Side-chain swaps in a nanobody against MepS

A leucine sits in a helix near the end of the target chain, with an arginine shortly before it and a lysine shortly after, a greasy side chain between positive charges. The target is the murein DD-endopeptidase MepS, also called murein LD-carboxypeptidase, and the binder is a 126-residue nanobody. Every structure and every effect described here is computed, and none is measured.

Target sequence: MTPEQSKIVLIARSWIGTPYVHQASTKGAGSDCLGLVRGVWRELFGQEPEQVPAYSMDWSEPQGEERMMSAACRHLIEARDGAIEAGDVLLFRMRQGAVAKHVGIVTEAENARFVHAYSGHGVVESRLSLPWAKRLVTRFKFPVEGS

Starting nanobody: QVQLVESGGGLVQAGGSLRLSCAASGRTSNIVVMGWYRQAPGKQRELVAAIIPAWSKEYGDFVKGRFTISRGNAKNTVYLQMNSLSVEDTAVYYCAAILMGSLFYDDDDDDDNIYWGQGTQVTVSS

Residues are numbered sequentially along each chain, with no antibody numbering scheme. Swaps are always in the binder, and each round is built on and compared with the running best. At first that is the starting design, which has no reliably predicted position on the target.

In round 1, once Glu58Gln + Tyr105Arg is introduced, the nanobody is predicted to bind neither more tightly nor more weakly. CDR2 loses a negative charge and CDR3 gains a positive one, but neither version settles on the target clearly enough to assign contacts. The starting design stays.

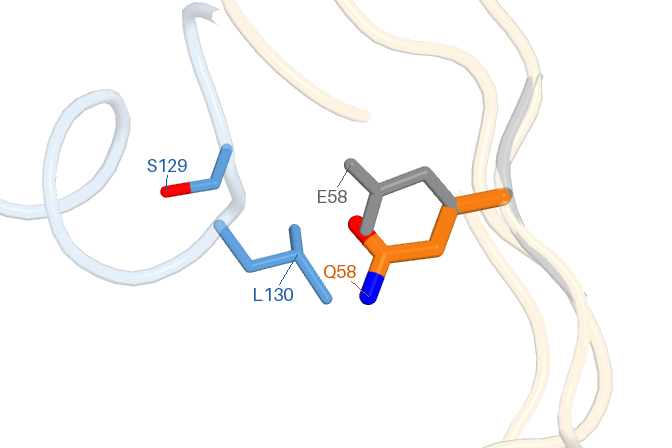
Glu58Gln near target Ser129 and Leu130, with the old binder laid onto the new pose, the old side chain gray, the new one orange and target residues blue. In every panel, a dashed line is a polar contact in that particular model; the text goes by what most predictions agree on, which may be fewer bonds.

Round 2 tries Gly101Ile + Asp111Ser, and predicted engagement is reduced relative to the running best. In CDR3, a branched side chain replaces a flexible glycine and an acid becomes a small alcohol. Lost backbone freedom is a possible cost, though there is no dependable structure to check it against.

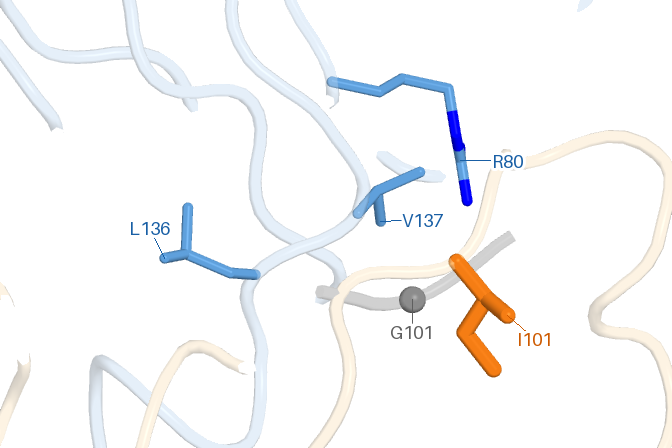
Gly101Ile with target Arg80, Leu136 and Val137.

In round 3, the predicted effect of Glu58Trp + Met100Val on binding is a reduction. A bulky ring replaces the CDR2 acid, and a flexible CDR3 methionine becomes short and branched. The binder's placement remains uncertain, so contacts cannot explain the loss.

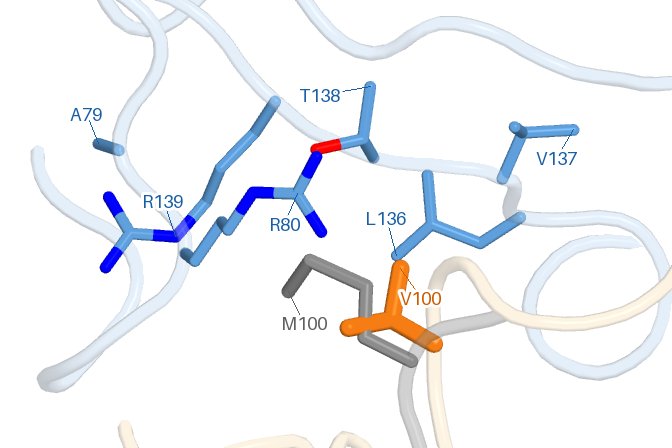
Met100Val with target Ala79, Arg80 and Leu136 through Arg139.

For Gly101Met + Leu103Trp, in round 4, the prediction is impaired binding. Both swaps add hydrophobic bulk to CDR3 without yielding a trustworthy pose. This is another loss involving binder Gly101, although again a second swap could be responsible.

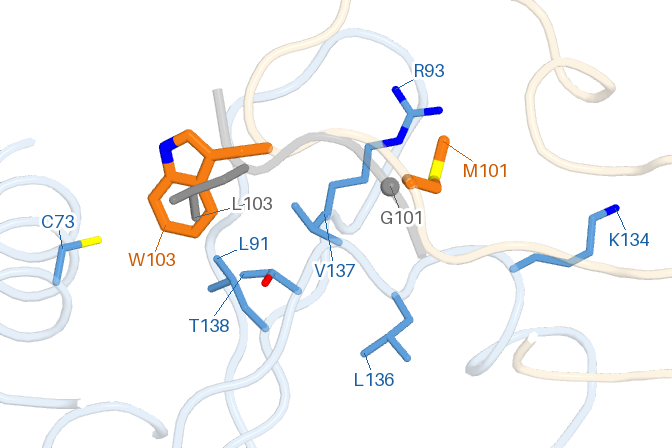
Gly101Met + Leu103Trp among target residues including Cys73, Leu91, Lys134 and Leu136.

Phe104Tyr + Tyr105Glu + Asp111Thr, in round 5, leaves predicted binding essentially unchanged. The swaps add a hydroxyl to one CDR3 ring, remove the neighboring ring and move a negative charge earlier in the loop. No clear binding mode emerges, and they are not kept.

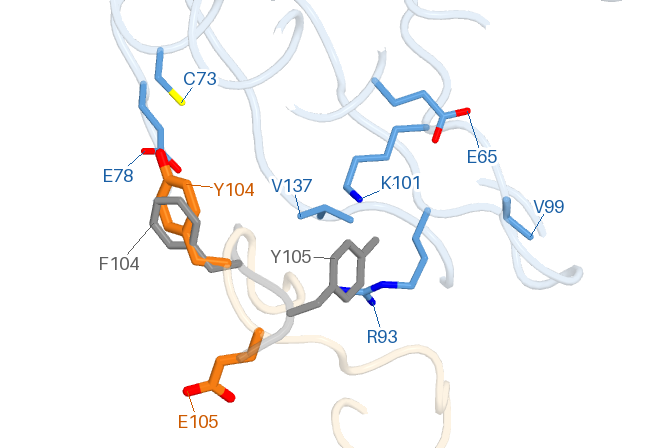
Phe104Tyr + Tyr105Glu among target residues including Glu78, Arg93 and Lys101.

With Asn30Ser + Ser102Asp + Tyr105Phe in place in round 6, the nanobody is expected to bind about as well as before. A polar CDR1 side chain shortens, while CDR3 gains an acid and sheds a hydroxyl. Their partners on the target cannot be identified, and the running best stands.

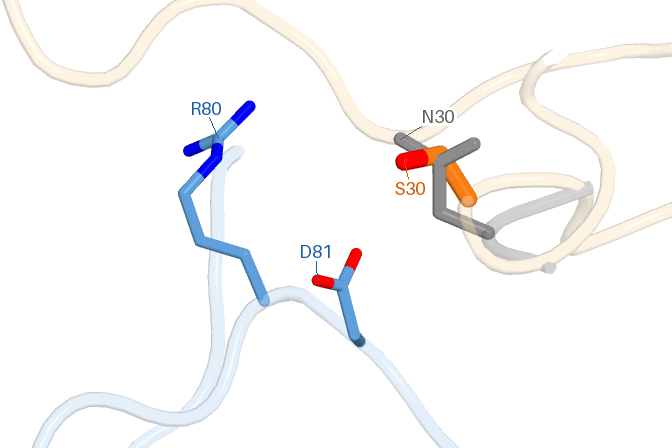
Asn30Ser beside target Arg80 and Asp81.

Round 7 brings Ser102Ile + Asn113Asp, and modelled engagement falls below that of the running best. A small polar residue turns hydrophobic, and the CDR3 run of aspartates grows longer. Without a settled pose, the cause stays open.

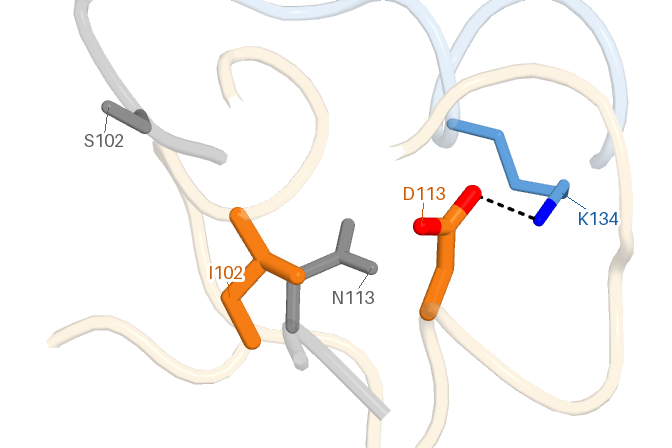
Ser102Ile + Asn113Asp with target Lys134, the old binder laid onto the new pose.

Judged against the running best, the computed effect of Met100Gln + Leu103Gln in round 8 is weaker binding. Two greasy CDR3 side chains become neutral amides. Together with round 3, this may point to a use for the binder's methionine, but neither round isolates it or supplies reliable contacts.

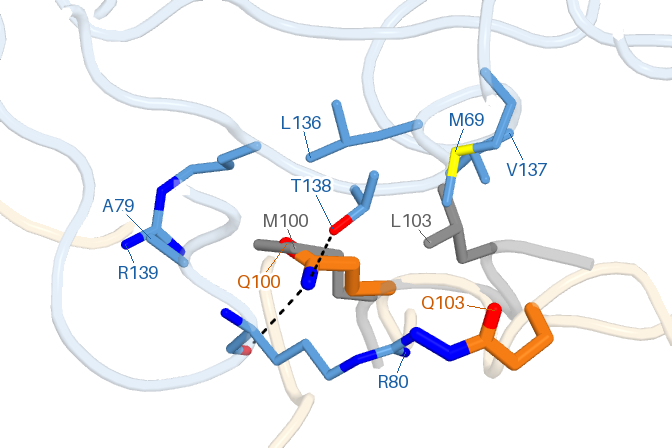
Met100Gln + Leu103Gln with target Met69, Ala79, Arg80 and Leu136 through Arg139.

The prediction for Glu58Lys + Phe104Leu, in round 9, is poorer binding. The charge at binder position 58 is reversed and CDR3 loses an aromatic ring. The complex is too uncertain to show which matters.

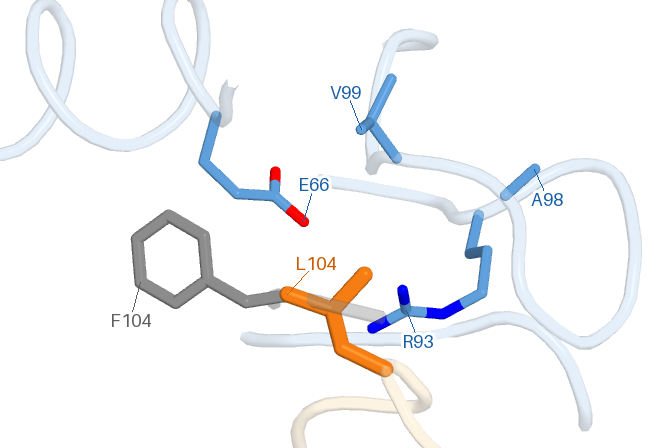
Phe104Leu near target Glu66, Arg93, Ala98 and Val99, the old binder laid onto the new pose.

Val32Met + Glu58Asn + Ser102Glu weakens predicted binding in round 10. CDR1 gets a longer hydrophobic side chain, the CDR2 acid becomes a shorter amide, and CDR3 gains an acid. There are no firm contacts to interpret, and the starting design is still the running best.

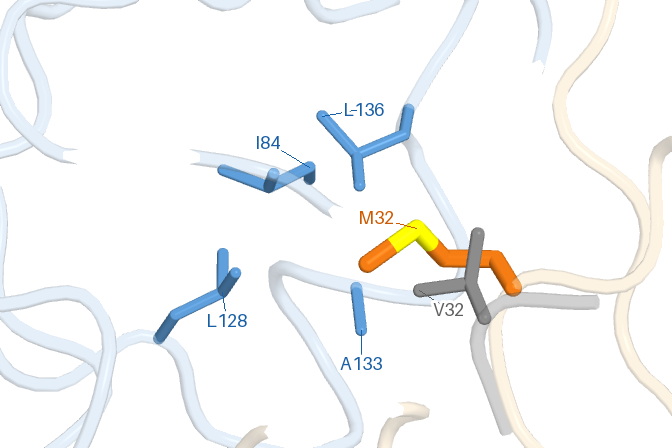
Val32Met with target Ile84, Leu128, Ala133 and Leu136.

Once Trp55Tyr + Leu103Asp is introduced in round 11, the nanobody becomes a tighter predicted binder, and it now has a pose that can be read. Tyr55 in CDR2 grazes target Glu110, and Asp103 in CDR3 just reaches target Arg80. An acid plausibly suits the neighborhood of an arginine better than leucine, tryptophan or glutamine does, and tyrosine may be easier to accommodate than tryptophan at position 55. Such light contacts explain little of the gain, however, and neither swap can take sole credit. Both are carried forward.

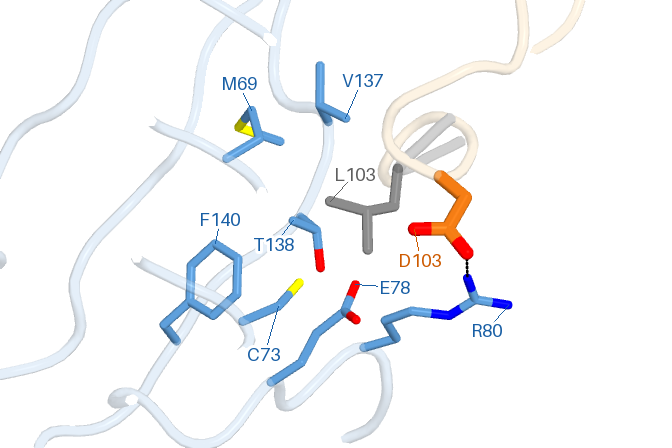
Leu103Asp among target residues including Glu78, Arg80, Val137 and Thr138.

Round 12 tries Pro53Leu + Lys57Thr + Ile114Glu, and predicted engagement improves greatly over the running best. In CDR2, Pro53 rests on target Leu128 alone, whereas leucine also reaches target Ile84, Ala109 and Ala112, a nonpolar patch suited to its branched side chain. Binder Lys57 brushes target Arg127 while threonine makes no lasting contact, which may relieve repulsion between like charges. In CDR3, Glu114 gives up most of isoleucine's packing on target Lys134 but places an opposite charge nearby. The unchanged binder Glu58 also comes to rest on target Leu130. Any of these could contribute, and all three swaps are kept.

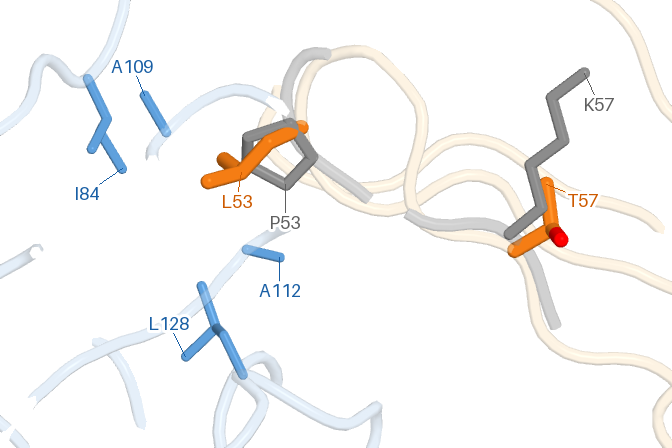
Pro53Leu + Lys57Thr with target Ile84, Ala109, Ala112 and Leu128.

In round 13, the predicted effect of Glu58Trp + Tyr105Gln on binding is a large reduction. Binder Glu58 lies against target Ser129 and Leu130 and hydrogen-bonds to the backbone of that leucine. Tryptophan lies against target Arg127 and Ser129 without that bond, and binder Ile52 loses its own hold on target Leu130. At position 105, only a faint touch on target Arg74 disappears. Disruption around target Leu130 is therefore the likelier cause, though the swaps are not separated. Neither is kept.

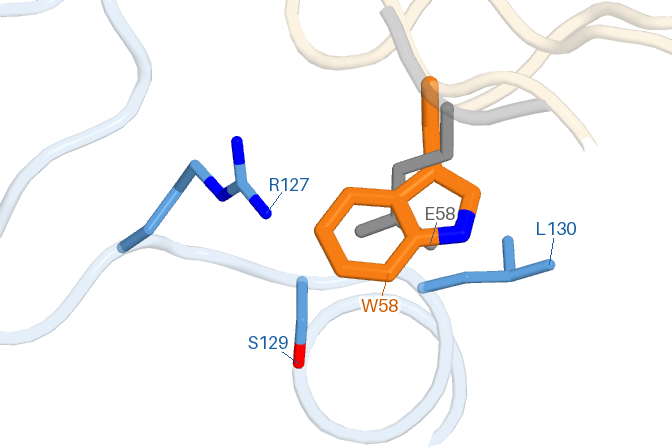
Glu58Trp against target Arg127, Ser129 and Leu130.

For Val32Tyr + Ile52Leu + Glu114Trp, in round 14, the prediction is severely impaired binding. Binder Tyr32 retains valine's contact with target Leu136 and adds packing on target Ala133, with a hydrogen bond to its backbone. Binder Trp114 leans on target Lys134, which glutamate only skims. Binder Leu52 keeps target Ser129 and Leu130 but loses isoleucine's contact with target Leu128. The altered branching at 52, crowding at 32 or the lost charge at 114 may be to blame, but the contacts do not account for so large a drop. Added contacts evidently need not improve a design, and the set is discarded.

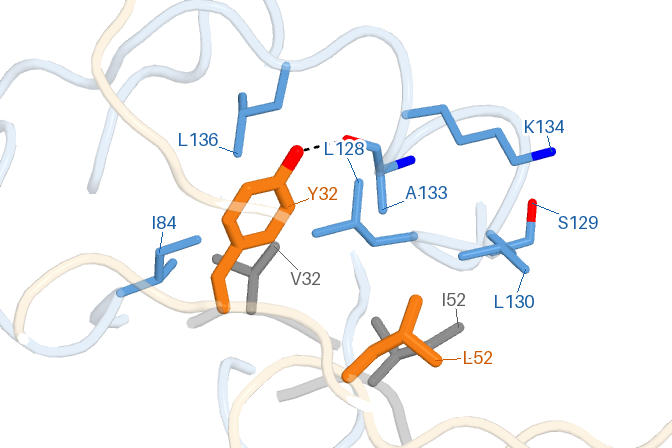
Val32Tyr + Ile52Leu among target residues including Leu128, Leu130, Ala133 and Leu136.

Leu53Asn + Asp106Asn leaves predicted binding about the same in round 15. Binder Asn53 trades leucine's nonpolar packing for a hydrogen bond to the backbone of target Ala109, while position 106 loses a backbone hydrogen bond to target Arg93. This tempers the reading of round 12, since filling the nonpolar patch appears dispensable. The new bond may compensate, or the earlier gain may owe more to removing proline or to the accompanying swaps. The running best keeps Leu53 and Asp106.

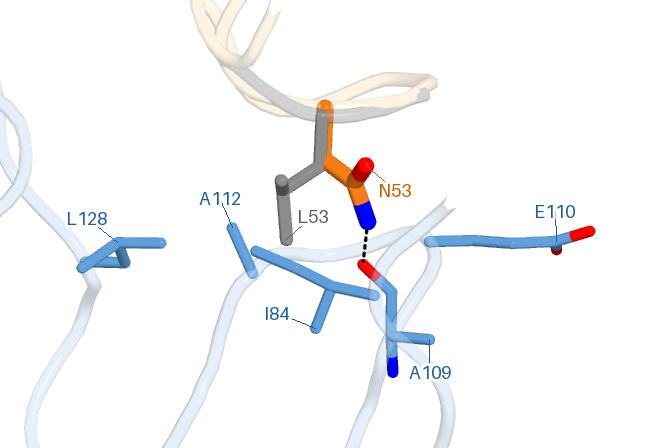
Leu53Asn with target Ile84, Ala109, Glu110, Ala112 and Leu128.

With Ile98Tyr + Phe104Leu introduced in round 16, the nanobody is predicted to be neither tighter nor weaker. In CDR3, Tyr98 packs against target Lys134 as isoleucine does and adds a hydrogen bond to it, and binder Tyr37 gains one too. Binder Phe104 contacts target Ser70, Cys73, Leu91 and Phe140, whereas leucine meets target Met69, Glu78 and Thr138. Gains and losses may cancel, or bonds to a lysine that water can already solvate may be worth little. The pair is set aside.

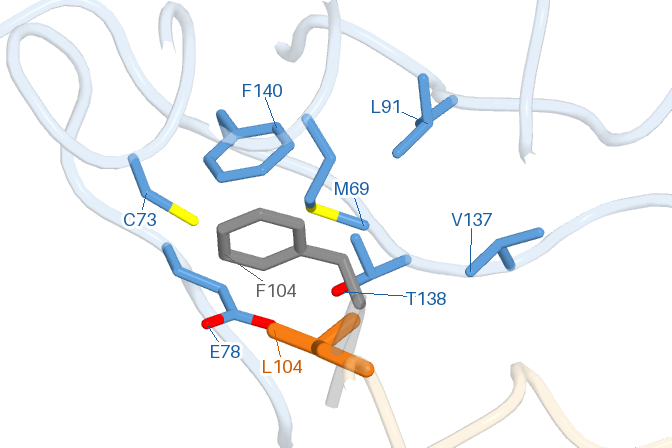
Phe104Leu among target residues including Met69, Cys73, Glu78, Leu91 and Phe140.

In round 17, the computed effect of Ile98Leu + Tyr105Asp on binding, judged against the running best, is an improvement. Binder Leu98 keeps the contact with target Lys134 and extends to target Ala133, so branching farther from the backbone may fit this helix better. Position 105 exchanges a glancing contact with target Arg74 for one with target Gln96, and binder Met100 comes away from target Leu136. The leucine offers the clearer structural explanation, but it is not tested alone. Both swaps are carried forward.

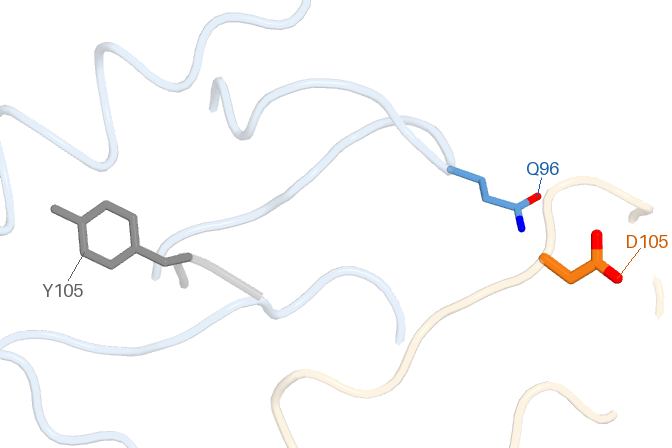
Tyr105Asp near target Gln96, the old binder laid onto the new pose.

Round 18 tries Ser29Gln + Asp105Arg, and predicted engagement is comparable to the running best. In CDR1, glutamine sits on target Gly82 just as serine does. Binder Arg105 loses aspartate's light touch on target Gln96, and binder Met100 picks up target Ile84. That a charge reversal is tolerated suggests position 105 contributes little. Neither swap is kept.

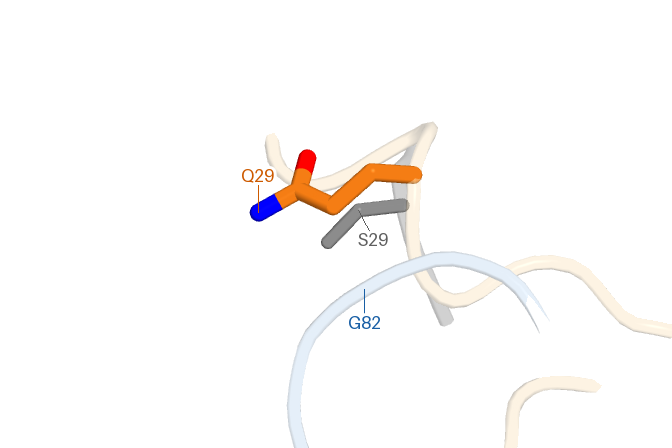
Ser29Gln beside target Gly82.

The best design overall is the one from round 17, carrying Pro53Leu + Trp55Tyr + Lys57Thr + Ile98Leu + Leu103Asp + Tyr105Asp + Ile114Glu. It is predicted to bind far better than the start, with a confidently modelled interface.

Final nanobody: QVQLVESGGGLVQAGGSLRLSCAASGRTSNIVVMGWYRQAPGKQRELVAAIILAYSTEYGDFVKGRFTISRGNAKNTVYLQMNSLSVEDTAVYYCAALLMGSDFDDDDDDDDNEYWGQGTQVTVSS

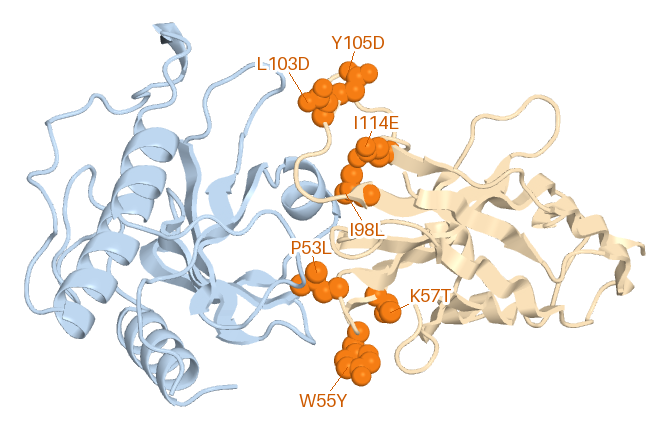
The whole final complex, with the target pale blue, the binder pale orange and side chains that differ from the start as orange spheres.

The predictions favor a binder that surrounds target Leu130 and its neighbors with compact nonpolar side chains. Binder Val33, Ala50 and Ile52 meet that leucine, Val32 covers target Leu136, and Leu98 lies on target Ala133 and Lys134. Binder position 53 accepts either leucine on the patch around target Ile84 and Leu128 or asparagine bonded to the nearby backbone.

Around this center, the favored design matches charges and satisfies backbone groups. Binder Glu58 forms a salt bridge with target Arg127 and bonds to the backbone of target Leu130, while binder Ser56 bonds to the same arginine. Binder Asp112 pairs with target Lys134, and binder Arg27 and Asn30 engage target Asp81. Backbone-to-backbone bonds join binder Tyr55 to target Glu110 and binder Gly101 to target Leu136, with binder Met100 resting on target Thr138 and Arg139. A neutral residue at binder position 57 and acids at 103 and 114 accompany predicted gains, although their separate contributions are unknown.

The predictions argue against tryptophan or lysine at binder position 58, bulky replacements for Gly101, valine or glutamine for Met100, and large rings at 32 and 114 combined with leucine at 52. Each of these warnings rests on swaps made in groups. Binder positions 29, 104 and 105 appear more forgiving, and so offer more room for variation than the residues gathered around target Leu130.